The target is ribosomal protein S18 acetylase RimI.

Target sequence: MEIRPATHDDRDRIREVARETWHDTYDELEAETIDATIDEWYGDDALETAMTKPGTAFLVAEREKEVVGFTHGVVTEEEGDILRLSVHPDYQDEGIGTALYERLREDLQDFNMERMRAIDLASNEEGKGFYEHHGFEVTGEDTVEIGDEERTEVVYTLEL

Starting nanobody, numbered sequentially along the chain: EVQLVESGGGLVQPGGSLRLSCAASGFNIDYYWMSWVRQAPGKGLEWVAVISHDSEYIDYVDSVKGRFTISRDNAKKSLYLQMNSLRAEDTAVYYCARMGAYFVEYFVESSVRGQGTLVTVSS

Predicted starting complex, target first:
């Protein structure tokens, strides 16, 4: 398994991983809402910006020439945020999420950042388990619009 | 083993030119943003230039804009810095660096950096 920066050729597969992960994770969201949100958030232009904008990280986990997971994060002066971390449902519980997270954490430690945050939908119980396992604590909430409704996001924080 | 090896430094008069090279091995350079950083005598590291994996994003510290050109040749696993109109304040050890997971040009503390090549601009 290789963790590497994403490139243009990965965009369709990243979108597919995200789509299948959302359909598996979010029973409370209608399938049409998921598909519309994925098309917006993981559209070619959105992914291009996320892959090339300074201050961002976009990593993929590649296994046998296939992308099976990804993460997207951004940095500020004092902290680095994980905005997205997804592992394809067929490859979960194989340490892929940990490998992606650890690559982001290594950079933030090299930068001497004070903290790392992760932001995820409140309904994602697997995400909660993952971040708490790695020592993150819930420190706040935020909102995001999905399907013309506000949804709750949870902010997890790890002191570095 | 991941390695970056800089070359092309030397003594040059003000207004002169040098071209620095960096040979990369042990990783696939095609995936990584690359940068040049420098350290002047008695000072900390300063970011100089950055280039994306496909050369579509390029940026420089203001003090070298219009004088320096970063480029790469992924087939040759090489990174370059063409330095023109050199000034005394450009005197430094120049390092080639691989960007980490976060593409943050103003953070100079990369874990993957070469040994450096000395550039001295002096009359």
């Amino acid at each position: 398994m290789e963790i590497r920066p994403a490139t243009h050729d990965d965009r369709d597969r990243i979108r597919e991983v995200a789509r299948e992960t959302w359909h598996d994770t979010y029973d409370e969201l209608e399938a049409e809402t998921i598909d519309a949100t994925i098309d917006e958030w993981y559209g070619d232009d959105a992914l291009e910006t996320a892959m090339t904008k300074p201050g961002t990280a976009f990593l993929v986990a590649e296994r046998e020439k296939e992308v099976v997971g990804f993460t997207h994060g951004v940095v500020t002066e004092e902290e680095g945020d994980i905005l997205r971390l997804s592992v394809h449902p067929d490859y979960q519980d194989e340490g892929i999420g940990t490998a992606l997270y650890e690559r982001l954490r290594e950079d933030l430690q090299d930068f001497n950042m004070e903290r790392m945050r992760a932001i995820d939908l409140a309904s994602n119980e697997e995400g909660k388990g993952f971040y708490e396992h790695h020592g993150f604590e819930v420190t706040g909430e935020d909102t995001v619009e999905i399907g013309d409704e506000e949804r709750t996001e949870v902010v997890y924080t790890l002191e570095l | 083993e991941v390695q970056l090896v800089e070359s092309g430094g030397g003594l040059v008069q003000p207004g002169g030119s040098l071209r620095l090279s960096c040979a990369a091995s042990g990783f696939n350079i095609d995936y990584y943003w690359m940068s040049w950083v420098r350290q002047a005598p008695g000072k900390g590291l300063e970011w100089v230039a950055v280039i994306s994996h496909d050369s579509e994003y390029i940026d420089y510290v203001d003090s070298v804009k219009g004088r320096f050109t970063i480029s790469r040749d992924n087939a040759k696993k090489s990174l370059y810095l063409q330095m023109n109109s050199l000034r005394a304040e450009d005197t430094a050890v120049y390092y080639c660096a691989r960007m980490g997971a976060y593409f943050v040009e103003y953070f100079v503390e990369s874990s993957v950096r070469g040994q450096g090549t000395l550039v001295t601009v002096s009359s």

All structures and binding effects described here are computed predictions, not measurements.

## Candidate 1: p.Tyr106Arg

Binder Tyr106, in the CDR3 loop, makes no steady contact with the target. Replacing it with arginine is predicted to be helpful, and this becomes the best design so far.

Arg106 finds no steady partner either. Elsewhere, binder Ala101 and Phe103 gain packing against target Asp107 and Thr52, respectively, while binder Phe107 loses it against target Phe111. These changes do not clearly explain the gain.

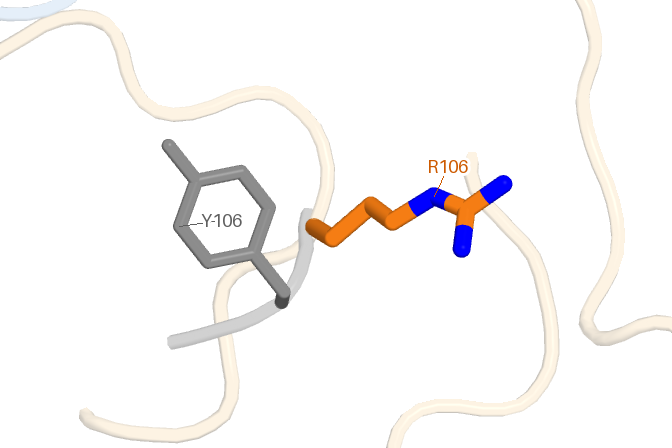
The p.Tyr106Arg site, with the old binder laid onto the new pose, shows the old side chain in gray and the new in orange; target residues, blue in close-ups, are too distant to appear. Only one of the repeated predictions is pictured each time, with dashes for its possible hydrogen bonds; only those that persist from model to model count as bonds in the text.

## Candidate 2: p.Ser110Phe and p.Ser111Ala

Two CDR3 serines, each only grazing target Asp110, become phenylalanine and alanine. The calculation disfavors the pair, and it is set aside.

Binder Phe110 rests against target Asp110 and Phe111, while Ala111 has no steady contact. The pose also shifts, drawing binder Tyr102 off target Thr56 and bringing binder Asp54 near the like charge of target Glu48. This rearrangement may cost more than the added packing returns.

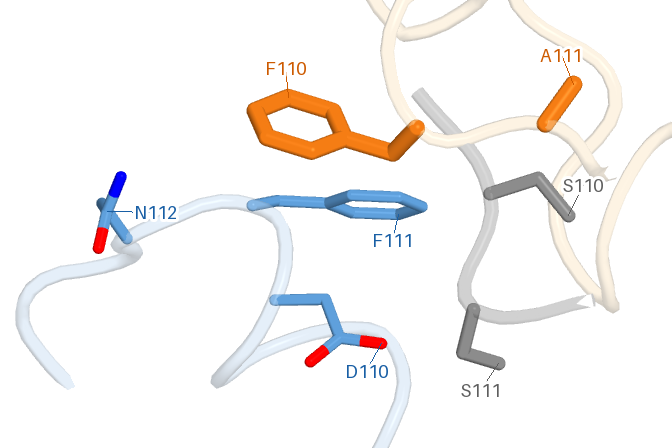
Mutations p.Ser110Phe and p.Ser111Ala are shown with target Asp110, Phe111 and Asn112.

## Candidate 3: p.Phe103Asn and p.Val104Ile

Binder Phe103 lies against target Thr52, Lys53 and Pro54, and its backbone hydrogen-bonds to that of target Gly55 and Thr56. Its neighbor Val104 just brushes target Phe111. Changing them to asparagine and isoleucine is expected to help, and both mutations are kept.

Asn103 touches the target only lightly, but Ile104 packs against target Gly55 and Val75. Binder Trp33 and Tyr57 settle onto target Pro54, and binder Tyr102 now supplies the backbone bonds to Gly55 and Thr56. A smaller residue at 103 and a larger hydrophobic one at 104 may together fit this target loop better.

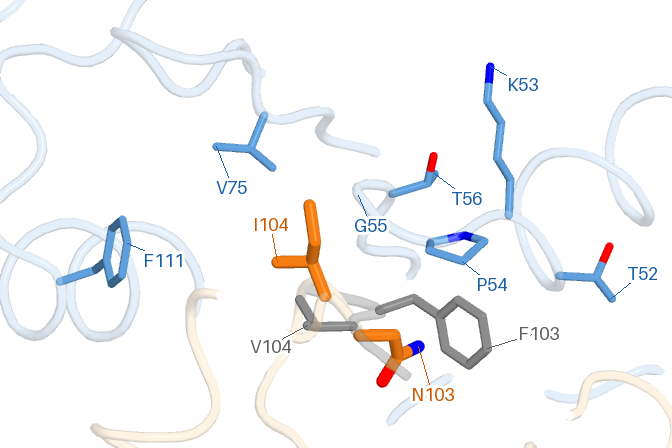
Mutations p.Phe103Asn and p.Val104Ile appear with target Thr52 through Thr56, Val75 and Phe111.

## Candidate 4: p.Asn103Phe

Binder Asn103, which skims target Pro54, Gly55 and Thr56, returns to phenylalanine while Ile104 stays. The reversal is predicted to be harmful, so asparagine remains.

Phe103 recovers its backbone bonds and its contact with target Thr52, but binder Trp33 loses target Thr52 and Pro54, and binder Tyr57 also loses Pro54. This comparison isolates position 103 and suggests that a bulky ring there competes with other binder aromatics for the same loop.

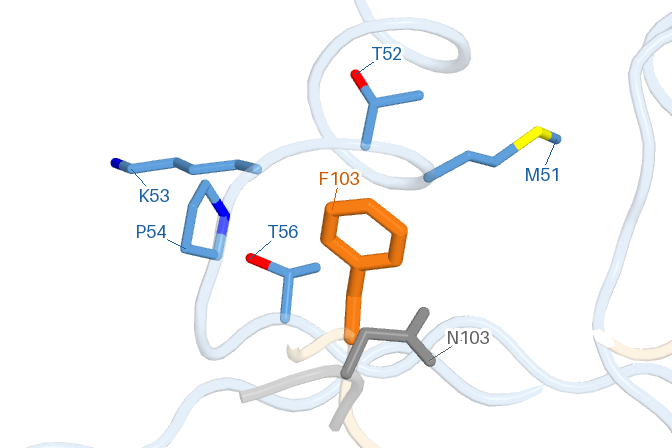
Mutation p.Asn103Phe is shown with target Met51, Thr52, Lys53, Pro54 and Thr56.

## Candidate 5: p.Asp30Gly

Binder Asp30, in CDR1, has no lasting target contact. Its replacement by glycine is predicted to be harmless but no improvement, and is not carried forward.

Gly30 is equally unengaged. Contacts elsewhere come and go with little net effect, as seems reasonable for a position outside the interface.

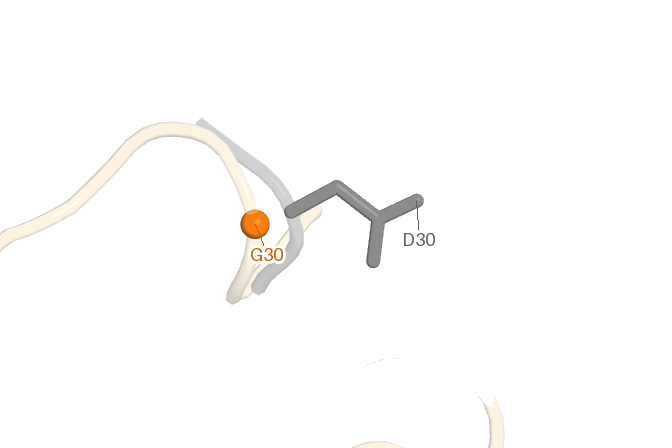
The p.Asp30Gly site has no target residue near enough to draw.

## Candidate 6: p.Gly100Pro and p.Phe107Ala

Binder Gly100 lightly touches target Asp107, whereas binder Phe107 covers target Val75, Leu108, Phe111 and Met113. Substituting proline and alanine is expected to hurt badly, and neither is kept.

Pro100 meets target Asp107 and Phe111, but Ala107 makes no steady contact, and the backbone bonds to target Gly55 and Thr56 pass from binder Tyr102 to Asn103. Uncovering the hydrophobic patch is a plausible cause, although a rigid proline in place of flexible glycine may also distort CDR3.

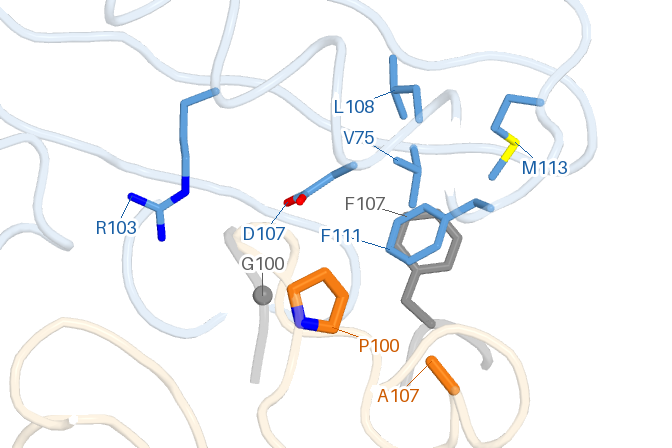
Mutations p.Gly100Pro and p.Phe107Ala appear with target Val75, Arg103, Asp107, Leu108, Phe111 and Met113.

## Candidate 7: p.Tyr57Ser

In CDR2, binder Tyr57 leans on target Pro54. Serine here is strongly disfavored by the calculation, and tyrosine stays.

Ser57 has no steady contact, and binder Trp33 loses Pro54 as well. Aromatic faces pack well against proline rings, so Tyr57 probably both contributes directly and helps hold Trp33 against the loop.

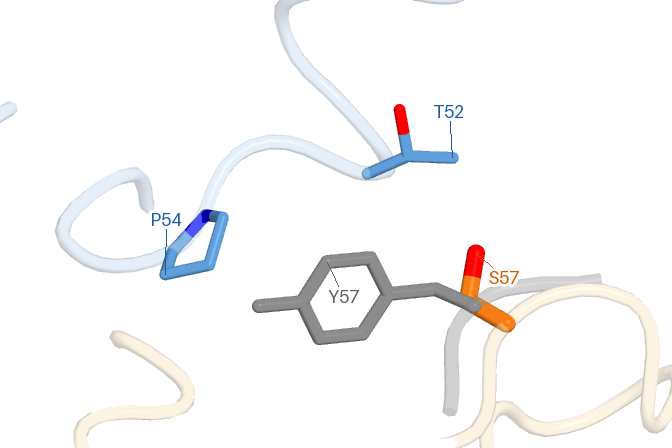
Mutation p.Tyr57Ser is shown with target Thr52 and Pro54.

## Candidate 8: p.Tyr102Phe and p.Ile104Pro

Besides making its backbone bonds, binder Tyr102 nestles among target Gly55, Ala57, Val74, Val75, Leu104, Asp107 and Leu108. Binder Ile104 contacts target Gly55 and Val75. Phenylalanine and proline in their places are predicted to be very harmful, and are dropped.

Phe102 stays in the pocket but loses the backbone bonds to target Gly55 and Thr56, and Pro104 has no steady contact. A hydrogen bond that binder Arg106 makes to the target Thr76 backbone in the best design so far also disappears. Proline may reshape the loop, but its effect cannot be separated from that of the missing hydroxyl.

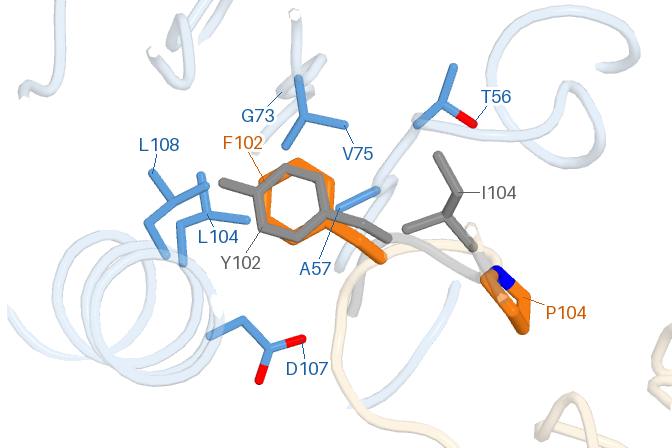
Mutations p.Tyr102Phe and p.Ile104Pro appear with target Thr56, Ala57, Gly73, Val75, Leu104, Asp107 and Leu108.

## Candidate 9: p.Ser110Phe and p.Ser111Ala

The mutations of candidate 2 now enter a binder carrying Asn103 and Ile104, in which Ser110 rests on target Asp110 and Ser111 has no steady partner. The calculation favors the pair, giving a new best design so far.

Binder Phe110 packs against target Asp110 and Phe111, while Ala111 stays uninvolved. Binder Tyr102 gains a hydrogen bond to the backbone of target Leu104, and binder Phe107 adds contact with target Asp107. The changes at 103 and 104 apparently let the new ring fit without shifting the pose, illustrating how a mutation's value depends on its background.

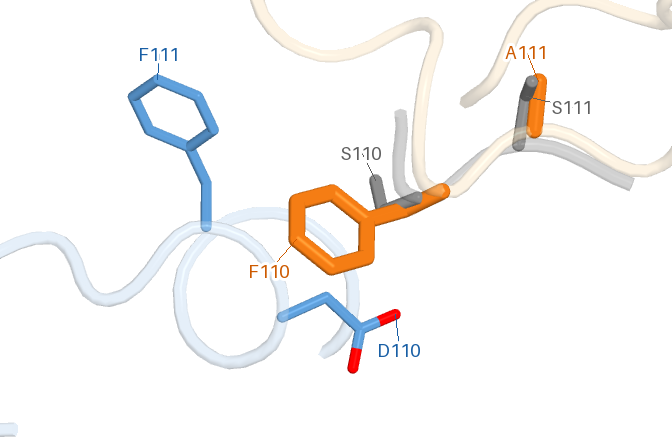
Mutations p.Ser110Phe and p.Ser111Ala are shown with target Asp110 and Phe111.

## Candidate 10: p.Tyr31His

Binder Tyr31, in CDR1, lies against target Arg4 and Thr7. Histidine is expected to hurt considerably and is not adopted.

His31 keeps Arg4, loses Thr7 and hydrogen-bonds to target Glu2. CDR2 gains contacts, but binder Tyr32 leaves target Pro5, and binder Trp33 leaves target Thr52 and Pro54. The larger tyrosine ring may be what keeps CDR1 seated.

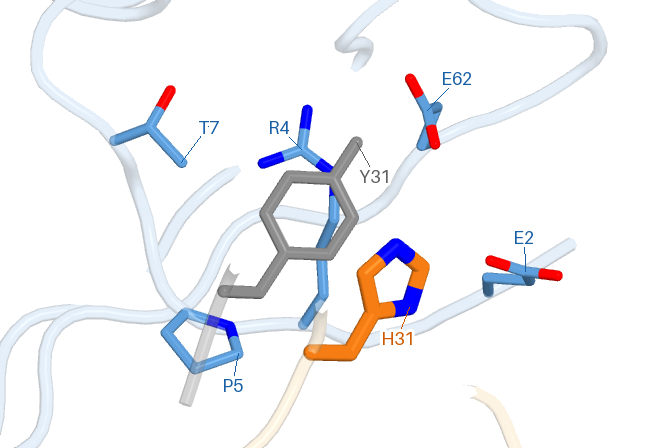
Mutation p.Tyr31His appears with target Glu2, Arg4, Pro5, Thr7 and Glu62.

## Candidate 11: p.Trp33Tyr

Binder Trp33 spans target Thr52 and Pro54. The calculation strongly disfavors tyrosine in its place, so tryptophan is retained.

Tyr33 hydrogen-bonds to the Thr52 backbone but gives up the packing, and binder Tyr102 loses its backbone bonds to target Gly55 and Thr56. A new polar contact seems a poor exchange for the broad surface of the indole.

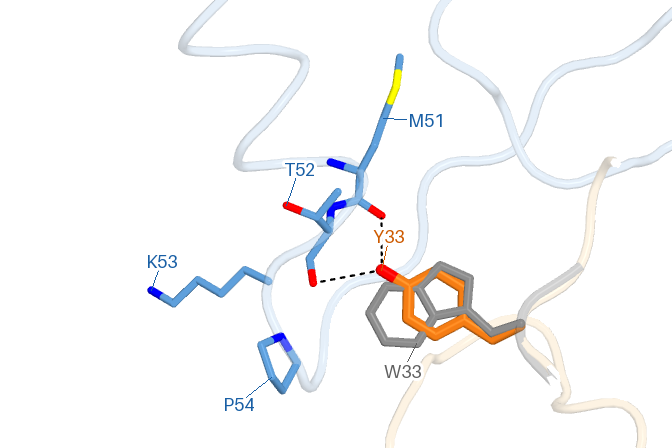
Mutation p.Trp33Tyr is shown with target Met51 through Pro54.

## Candidate 12: p.Tyr31Glu and p.Asn103Val

Glutamate replaces binder Tyr31, which contacts target Arg4 and Thr7, and valine replaces binder Asn103, which grazes target Pro54 through Thr56. The combination is predicted to be very harmful and is discarded.

The binder cannot be placed reliably, so there are no new contacts to interpret. Loss of the ring at 31, a branched side chain at 103, or both could be responsible.

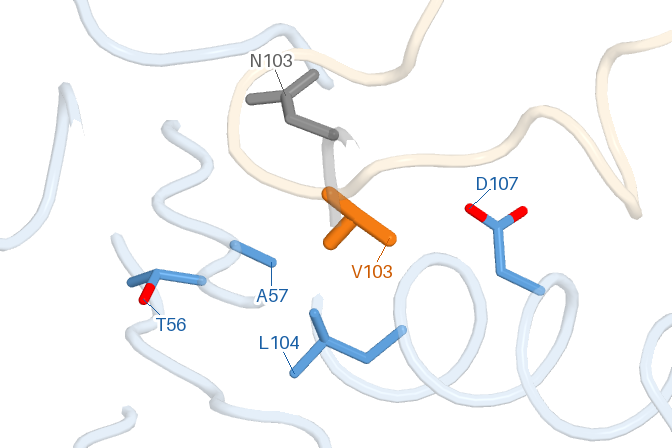
Mutation p.Asn103Val, with the variant laid onto the earlier pose, appears with target Thr56, Ala57, Leu104 and Asp107.

## Candidate 13: p.Tyr102Phe and p.Phe110His

Binder Tyr102 fills its pocket and hydrogen-bonds to the target Leu104 backbone, while binder Phe110 rests on target Asp110 and Phe111. Changing them to phenylalanine and histidine is expected to hurt, and the best design so far stands.

Phe102 preserves the packing and backbone pairing but, lacking a hydroxyl, loses the bond to Leu104. His110 keeps both partners and adds a hydrogen bond to the Asp110 backbone, while binder Phe107 loses target Asp107. The penalty could reflect the missing hydroxyl, the more polar ring at 110, or both.

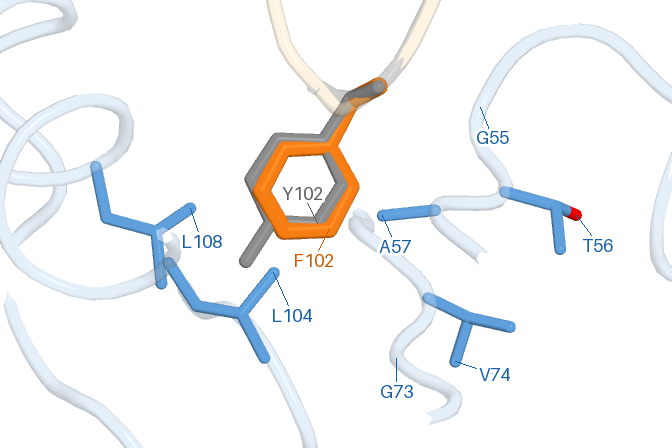
Mutation p.Tyr102Phe is shown with target Gly55, Thr56, Ala57, Gly73, Val74, Leu104 and Leu108.

## Candidate 14: p.Tyr102Asp and p.Phe110Ile

Aspartate takes the place of binder Tyr102 in the pocket, and isoleucine that of binder Phe110 beside target Asp110 and Phe111. This pair is heavily disfavored by the calculation and is left behind.

No dependable pose emerges. Burying a short acid among hydrophobic residues and near target Asp107 is probably costly, though Ile110 may contribute.

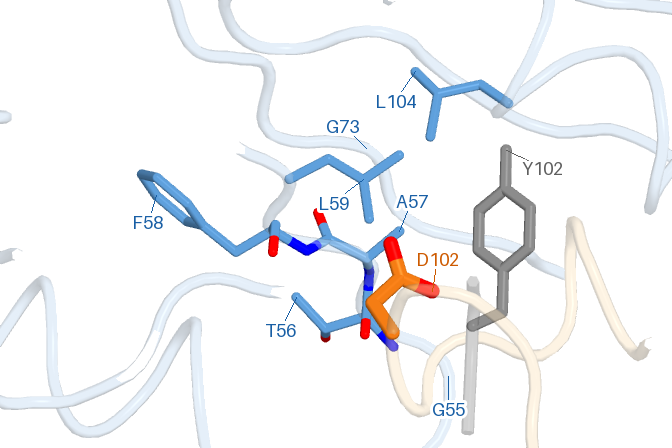
Mutation p.Tyr102Asp, with the variant laid onto the earlier pose, appears with target Gly55 through Leu59, Gly73 and Leu104.

## Candidate 15: p.Ala101Ser and p.Phe107Ala

Binder Ala101 touches target Leu59 and hydrogen-bonds through its backbone to target Asp107. Binder Phe107 lies across target Val75, Asp107, Leu108, Phe111 and Met113. Serine and alanine at these positions are predicted to be harmful, and neither is retained.

Ser101 keeps alanine's contacts and adds a side-chain hydrogen bond to Asp107, but Ala107 reaches only Phe111. The hydrogen bonds from binder Tyr102 to target Leu104 and from binder Arg106 to target Thr76 also lapse. As in candidate 6, lost hydrophobic coverage is a likely cause, although neither candidate tests p.Phe107Ala alone.

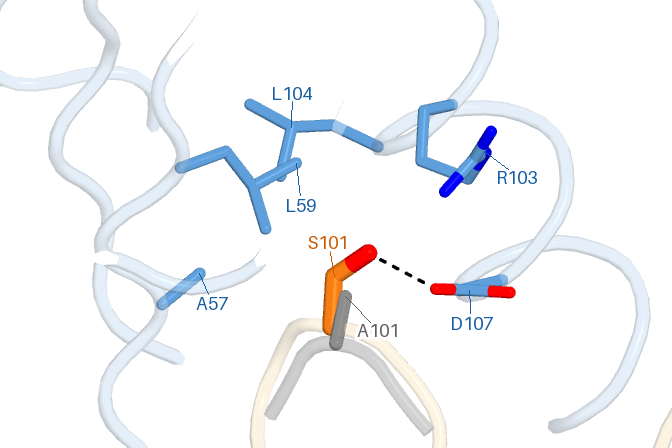
Mutation p.Ala101Ser is shown with target Ala57, Leu59, Arg103, Leu104 and Asp107.

## Candidate 16: p.Tyr102Leu

Binder Tyr102, which occupies the pocket and bonds to the backbone of target Gly55, Thr56 and Leu104, becomes leucine with no accompanying change. This is expected to hurt severely, so tyrosine stays.

The modelled placement is too uncertain to assign contacts. Hydrophobicity alone appears insufficient here, since leucine lacks the reach, flat ring and hydroxyl of tyrosine.

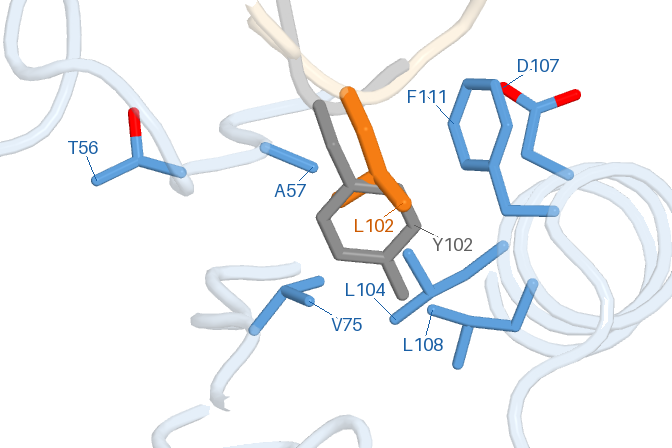
Mutation p.Tyr102Leu appears with target Thr56, Ala57, Val75, Leu104, Asp107, Leu108 and Phe111.

## Candidate 17: p.Tyr102Lys and p.Asn103Ser

Lysine replaces the binder's pocket-filling Tyr102, and serine replaces Asn103, which lightly touches target Pro54 through Thr56. The calculation strongly disfavors the pair, and it is not kept.

Again no reliable pose results. Lysine could in principle pair with target Asp107, but losing the ring and placing a charge in a largely nonpolar pocket probably outweigh that. The part played by Ser103 is unknown.

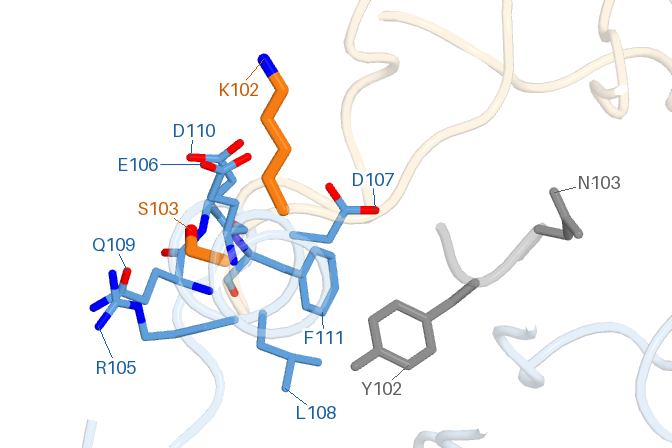
Mutations p.Tyr102Lys and p.Asn103Ser, with the variant laid onto the earlier pose, are shown with target Arg105 through Phe111.

## The resulting design

Candidate 9 is the best overall, carrying p.Phe103Asn, p.Val104Ile, p.Tyr106Arg, p.Ser110Phe and p.Ser111Ala. The calculation favors it over the starting nanobody by a wide margin and models its interface with confidence.

Final sequence: EVQLVESGGGLVQPGGSLRLSCAASGFNIDYYWMSWVRQAPGKGLEWVAVISHDSEYIDYVDSVKGRFTISRDNAKKSLYLQMNSLRAEDTAVYYCARMGAYNIERFVEFAVRGQGTLVTVSS

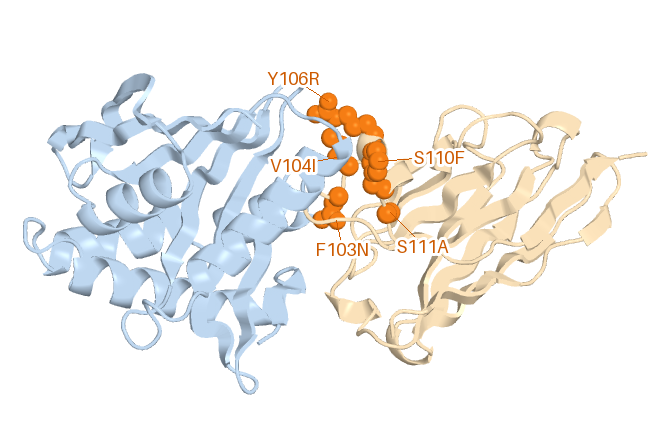
The whole final complex shows the target in pale blue and the binder in pale orange, with side chains that differ from the start as orange spheres.

Against RimI, the predictions favor a binder anchored by tyrosine at 102. Its ring sits between the target's strands and the helix bearing Leu104 and Leu108, its hydroxyl bonds to that helix, and its backbone pairs with target Gly55 and Thr56. Every candidate replacing it fares worse, though only leucine is tested alone.

Around this anchor, the predictions favor mostly nonpolar side chains in CDR3: alanine at 101 against target Leu59, isoleucine at 104 against target Val75, and phenylalanines at 107 and 110 around target Phe111. Support for these comes from paired mutations, and the pair containing Phe110 is favored only with binder Asn103 and Ile104 in place. Asparagine is preferred to phenylalanine at 103, and arginine to tyrosine at 106, where it ultimately reaches the target Thr76 backbone.

Outside CDR3, large aromatics are favored, with binder Tyr31 on target Arg4 and Thr7, and binder Trp33 and Tyr57 on target Pro54. The predictions argue against shrinking these rings, even in exchange for a hydrogen bond, and, less certainly, against a charge at 102 or proline at 100 or 104.